The target is a DUF84 family protein from Acidobacteriota, possibly just one domain of it.

Target sequence: MARTLRDFLGGYQRGIEVCVAGTLPEELFGVRDAFRRFFHDSLDRPVPVAVVPHEVEMPLRGLAGSDEEAIERARVEARRLEERLPGTYHFYVATEFCTQAVPIAGRTRWFVRGWSAVVGPGGEAWGASGAVQLPAGLSGDESPPSTGLHAPGTRRAGGTIAALTGGLETRRSATALATLHAISTLFYGVLESHPGLPR

Starting binder: RRFDLIEEARAQAEWLRENYEDLRKYATVEEIIDFLKEILRLYLRNAEYLSPEEIEEIRELFREAFRELFGDDYDFEEFYRELV

A model of the two together, with the target as the first chain:
């Protein structure tokens, strides 16, 4: 149904306005990358994407301890933005990074990834980046990783993801991927909510 | 009506000044200018209820930030003309 998708997305041809939680430049630009990619590639011409950062009052901005915690933080932040600025933007986005424990071959392994929450037409959706495994030296089998690599405001370019991948993946690219997945899911939710839309 | 657009513009100009050095670690000057262009277009589109004086206030907030951050390398008036 490429024609139906194009018709719906055509409503944004004059520009897409996105409110982004927090002030971290890498995350802001990652969100921008995702919207530019999704809408630009889905339309025949460039669509301007305005991403506007807004601080959200959250006590801490370090790595969440699980997927569930990261998702909940992002969800709350995006909803707070929408509640504070209703109708001002097409989309409201927040991203959070976490460590997640996964049992593999009888041992706990720890992974780092980002989550994005996107609020827009049809409700809200979430998406994740790829996950990078933490080396054994940075985590124990039974305990979460030590601090320093995941603290908010770290001066290491690209954050924890860049540190673990030698710069091949970054906080910006991970945020972009997570947000792209959330946008994609949100769009399918819009189609399900409006059965009268052309197929 | 408008969400306090003057205060929003002031906050965004200040955010840019506070975060420019950090932004330059992750983005080129051209990407930052493009980012700024998209934000200012959004504000100007939503300025239909503003007086000419209020619109000039938004313009001046961004002109001051632009001049401070990009200096002699870029002309704000040319940048602004491209938006309108």
């Amino acid at each position: 149904m490429a024609r139906t998708l194009r018709d719906f997305l055509g409503g944004y041809q004059r520009g897409i306005e996105v409110c982004v939680a927090g002030t971290l430049p890498e995350e802001l630009f990652g969100v921008r990358d995702a919207f530019r990619r999704f809408f630009h590639d889905s339309l025949d011409r460039p669509v301007p994407v305005a991403v506007v950062p807004h601080e959200v009052e959250m006590p801490l901005r370090g790595l969440a301890g699980s997927d569930e915690e990261a998702i909940e933080r992002a969800r709350v932040e995006a909803r707070r933005l929408e509640e504070r600025l209703p109708g001002t933007y097409h989309f409201y986005v927040a991203t959070e990074f976490c460590t997640q424990a996964v049992p593999i071959a009888g041992r706990t392994r720890w992974f780092v990834r980002g989550w994005s929450a996107v609020v827009g037409p049809g409700g809200e959706a979430w998406g994740a980046s790829g996950a990078v495994q933490l080396p054994a030296g940075l985590s124990g089998d039974e305990s979460p990783p030590s601090t320093g690599l995941h603290a908010p405001g770290t001066r290491r370019a690209g954050g924890t993801i860049a540190a673990l991948t030698g710069g091949l993946e970054t906080r910006r690219s991970a945020t972009a991927l997570a947000t792209l997945h959330a946008i994609s899911t949100l769009f399918y939710g819009v189609l399900e909510s409006h059965p009268g839309l052309p197929r | 009506r408008r969400f306090d657009l003057i205060e929003e513009a002031r906050a965004q100009a200040e955010w840019l000044r506070e975060n420019y050095e950090d932004l330059r670690k992750y983005a080129t000057v051209e990407e930052i200018i493009d980012f700024l262009k998209e934000i200012l277009r959004l504000y100007l589109r939503n300025a239909e209820y503003l007086s000419p004086e209020e619109i000039e206030e938004i313009r001046e907030l961004f002109r001051e930030a632009f001049r401070e951050l990009f200096g002699d390398d870029y002309d704000f008036e040319e940048f602004y003309r491209e938006l309108v």

Every structure and every effect on binding here comes from computation, not from experiment.

Trial 1 is R41W, which is predicted to bind more strongly than the starting design. R41, on the binder's second helix, has no steady contact with the target, whereas tryptophan lies against the target's R14, G15 and P48. A broad ring suits the exposed backbone of a glycine and the nonpolar surface of a proline, which probably explains the gain. This variant becomes the reference, meaning the best design so far.

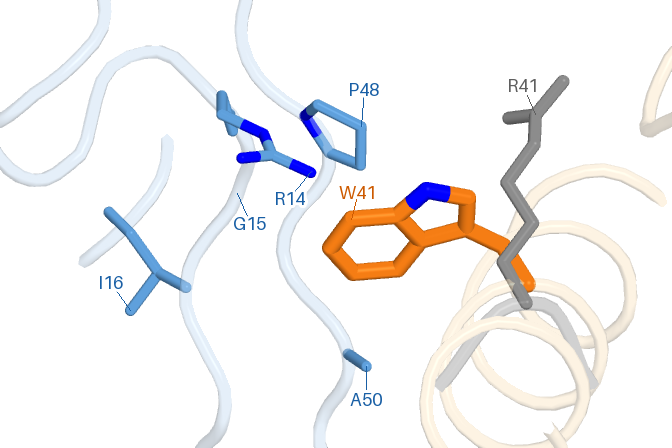
R41W near target R14, G15 and P48, with the old side chain gray, the new one orange and target residues blue. Here and below, any dashes link polar atoms that lie close in one sampled model; only those that persist from model to model count as bonds in the text.

Trial 2 is A27K, and what it does, basically, is sharply reduce predicted binding. A27 sits in the loop between the first two helices, touching target F29. With lysine there, no reliable bound pose emerges, so there are no new contacts to read. A long, charged side chain may simply not fit where a methyl group did. A27 stays.

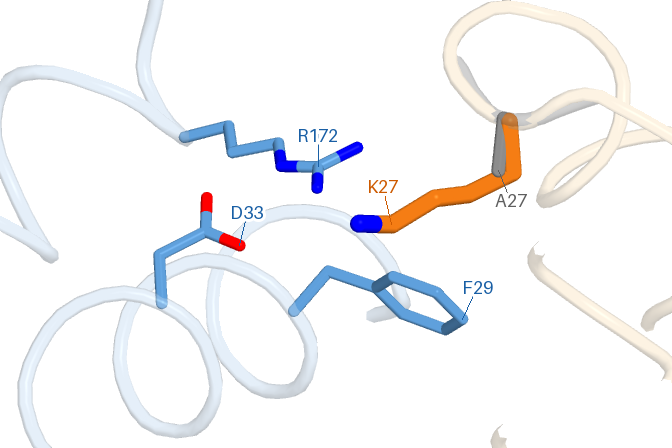
A27K laid onto the earlier design's pose, with target F29, D33 and R172.

Trial 3 is F3W/E38D, for which predicted affinity stays about level with the reference. Near the binder's N-terminus, tryptophan keeps phenylalanine's contacts with target T88 and Y89 and adds E17. On the second helix, the shorter D38 retains salt bridges to target R32 and R36 and a hydrogen bond to the V49 backbone, but loses A50. Small gains and losses may cancel, and neither substitution is kept.

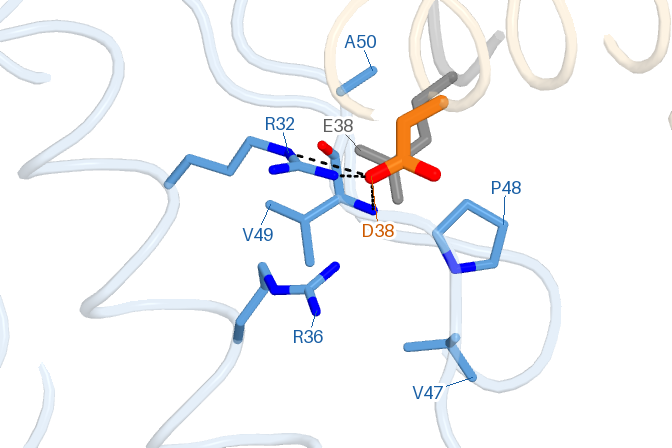
E38D with target R32, R36, V49 and A50.

Trial 4, R1S/E38D/N46K versus the reference: stronger, by prediction. The first residue hardly engages the target in either form, and D38 keeps the R32 salt bridge while giving up R36. N46, on the second helix, only grazes target E17, but lysine forms a salt bridge with it, rests against target T88 and hydrogen-bonds to that residue's backbone. This makes N46K the likeliest contributor, though it isn't tested alone. All three enter the reference.

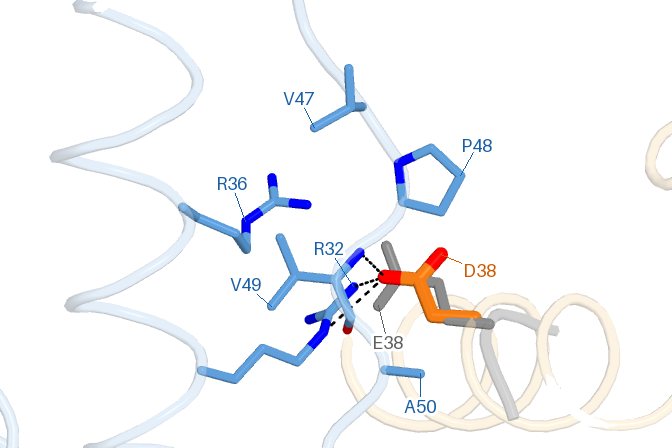
E38D with target R32, P48, V49 and A50.

Trial 5 is L23P/E31F/D34E, and its effect is a large drop in predicted binding. L23, on the first helix, covers target P25 and F29; proline loses both and may also distort the helix. On the second helix, F31 touches target F29 and R172 but cannot replace E31's salt bridge to R172. E34 only brushes target R32, where D34 had salt bridges to R32 and R36. Any of these losses could matter, and the reference stands.

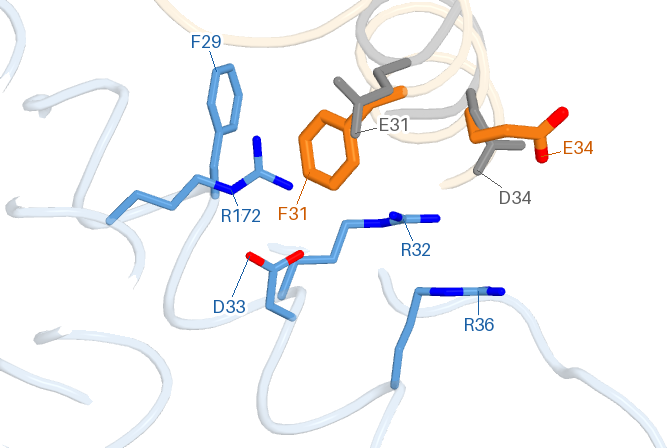
E31F and D34E with target F29, R32, R36 and R172.

For trial 6, F35L/L42R, predicted affinity falls. Both positions are on the second helix. F35 spans target L28, F29 and R32, while leucine reaches only F29. R42 keeps leucine's neighbors and adds a salt bridge to target E17 and a hydrogen bond to the T88 backbone, but the binder's K46 loses its hold on T88. The two basic residues may be competing for the same partners, although the blame can't be separated from F35L. Both are dropped.

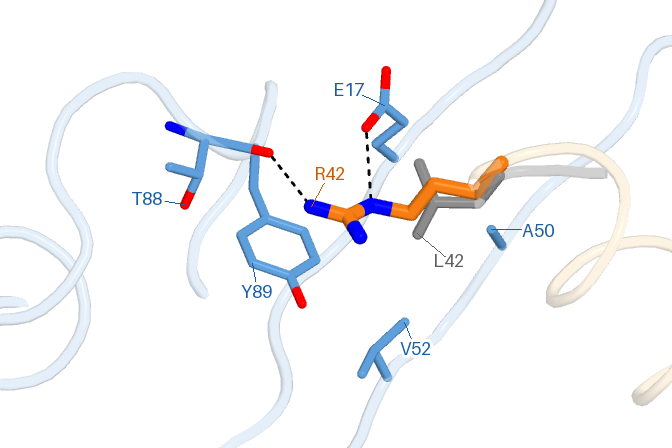
L42R with target E17, A50, T88 and Y89.

Trial 7, Y43W against the reference: weaker predicted binding. This second-helix position is marginal either way, with tyrosine skimming target V52 and tryptophan skimming Y89. Elsewhere, binder I39 gains target A50, but Q12 loses target P53 and L42 loses target Y89. The bigger ring may nudge its neighbors, but the contacts offer no clear explanation. Y43 stays.

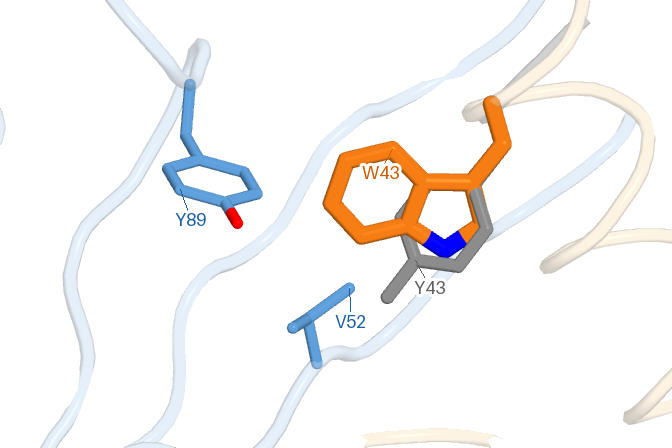
Y43W with target V52 and Y89.

Trial 8 is A27G/I39D/Y43F, which essentially leaves predicted binding as it was. Glycine loosens the loop's contact with target F29, while F43 settles against target V52. On the second helix, D39 only grazes target A50, V51 and V52, which may be why a charge is tolerated beside these nonpolar residues. The substitutions could also offset one another. None is carried forward.

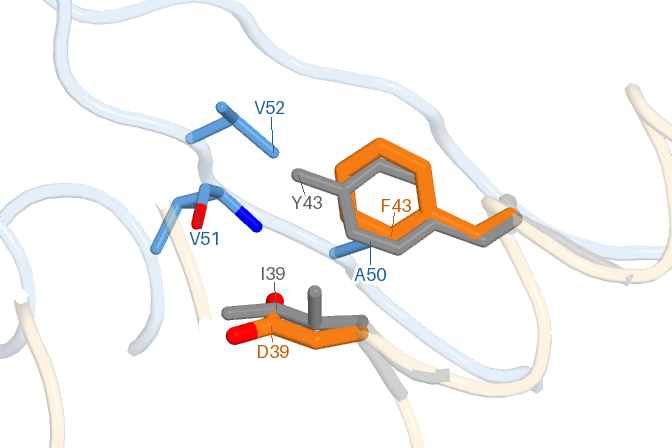
I39D and Y43F with target A50, V51 and V52.

For trial 9, W15Y/L23M, predicted affinity rises. Both are on the first helix. Tyrosine preserves tryptophan's hydrogen bond to the target's T23 backbone and its contacts with T23 and L28, while trading P25 for P53. Methionine covers target P25 and F29, just as leucine did. A better fit to this largely nonpolar patch is plausible, but such similar contacts don't reveal which substitution helps. The pair joins the reference.

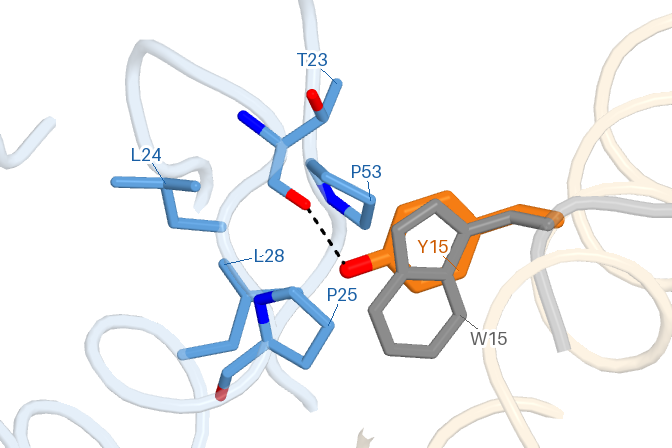
W15Y with target T23, P25, L28 and P53.

Trial 10, M23L/W41Y compared with the reference: predicted to be far weaker. Leucine returns with the same target partners, P25 and F29. W41 had been covering target R14, G15, E17, P48 and A50, and tyrosine holds only P48. Binder N19 and Y26 also lose contact with target P25. The smaller ring at 41 is the natural suspect, given trial 1, but undoing L23M may contribute too. M23 and W41 stay.

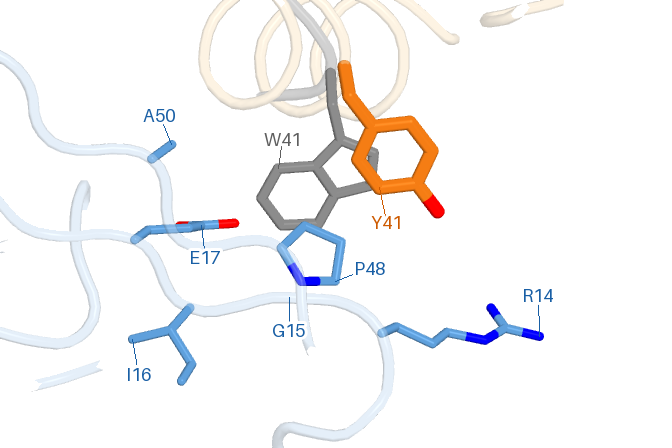
W41Y with target R14, G15, E17, P48 and A50.

Trial 11 is I39L/L42M, and it does little to predicted binding. L39 has a looser hold on target V52 than isoleucine did, while M42 picks up V52 and keeps target E17, A50 and Y89. It looks like one hydrophobic side chain taking over from its neighbor along the target's strand. The reference is unchanged.

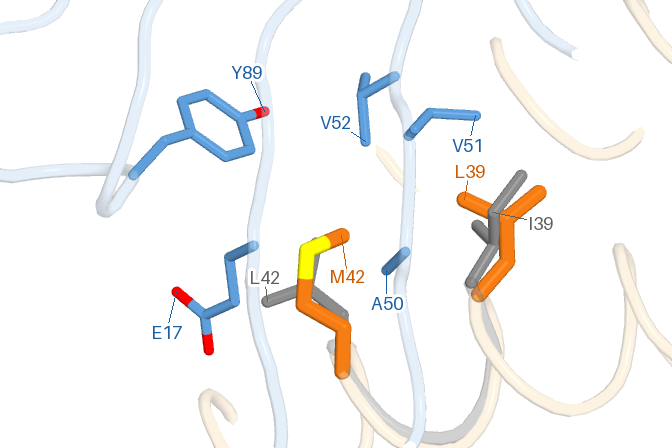
I39L and L42M with target E17, A50, V52 and Y89.

For trial 12, K25Y/F35V, predicted affinity holds roughly steady. Position 25, on the binder's first helix, makes no lasting target contact as either residue. V35 touches target L28, F29 and R32, as phenylalanine does, so an aromatic ring seems unnecessary here. Since the even smaller valine manages this, size alone can't explain the contacts that leucine lost in trial 6. Neither substitution is adopted.

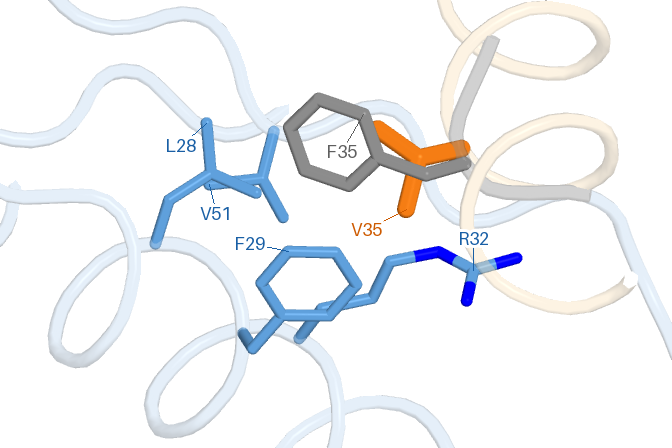
F35V with target L28, F29 and R32.

Trial 13, R45K versus the reference: about equivalent in predicted binding. On the second helix, R45 forms a salt bridge with target E17 but also sits near the like charge of target R14. Lysine keeps the bridge and avoids that close approach. The lack of a gain suggests the repulsion costs little, and R45 stays.

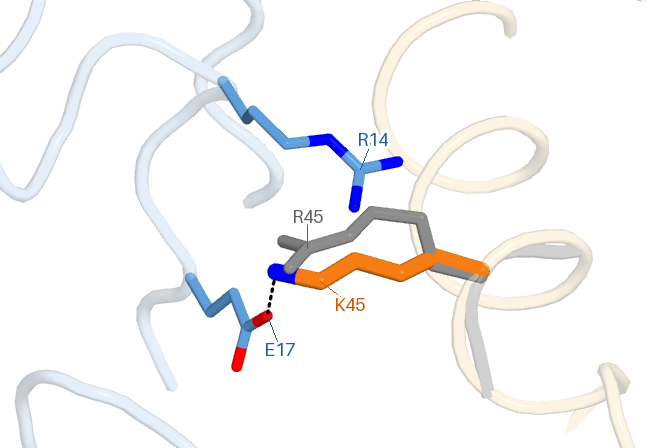
R45K with target R14 and E17.

Trial 14 is L42F, which leaves predicted binding more or less where it was. Phenylalanine keeps target E17, A50 and Y89 and adds V52, but binder I39 loses V52, and binder E8 loses its hydrogen bond to target H54. As with methionine, contact seems to be redistributed rather than added. L42 is retained.

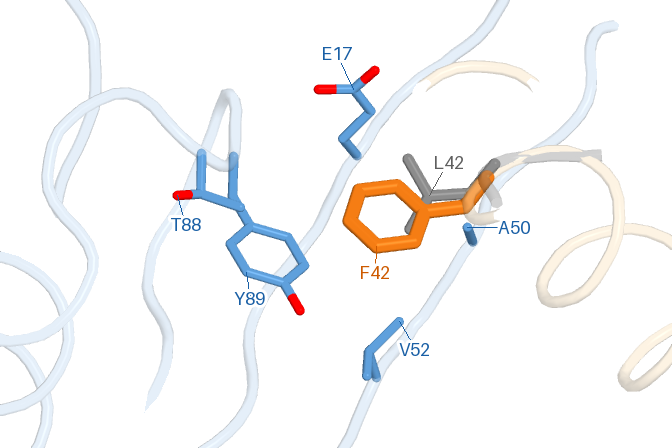
L42F with target E17, A50, V52 and Y89.

For trial 15, E8D, predicted affinity stays about level. Either carboxylate on the first helix hydrogen-bonds to target H54, so length appears to matter little. Binder I39 and L42 lose target V52 and Y89, respectively, without an evident cost. E8 stays.

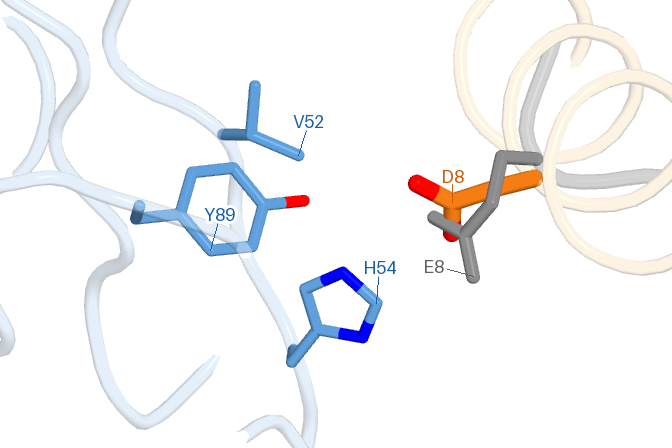
E8D with target V52, H54 and Y89.

The best design overall is the one from trial 9, carrying R1S/W15Y/L23M/E38D/R41W/N46K. Its modelled interface is confident, and it is predicted to bind far more strongly than the starting design.

Final binder: SRFDLIEEARAQAEYLRENYEDMRKYATVEEIIDFLKDILWLYLRKAEYLSPEEIEEIRELFREAFRELFGDDYDFEEFYRELV

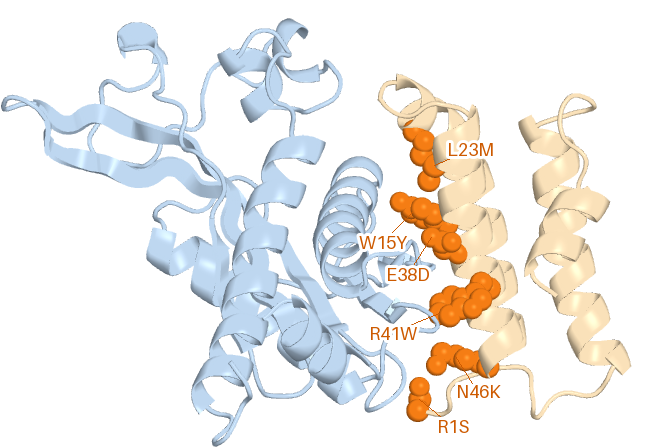
The final complex, with the target pale blue, the binder pale orange and side chains that differ from the start as orange spheres.

The predictions favor tryptophan at binder position 41, spread over target R14, G15 and P48; it is the only substitution that helps when tested alone. They also favor covering the target's T23, P25, L28 and F29 with binder Y15 and M23, a small residue at 27 and a nonpolar one at 35, where valine appears sufficient. Position 42 accepts leucine, methionine or phenylalanine against target A50 and Y89.

Around these contacts, the favored designs match the target's charges: acidic binder residues at 31 and 38 face target R172 and R32, D34 also engages R32, and basic residues at 45 and 46 face target E17. Binder position 8 can offer either acid to target H54.

The clearest things to avoid are lysine at binder position 27 and tryptophan at 43. L23P/E31F/D34E, F35L/L42R and M23L/W41Y are also predicted to weaken binding, though that evidence applies to each combination as a whole.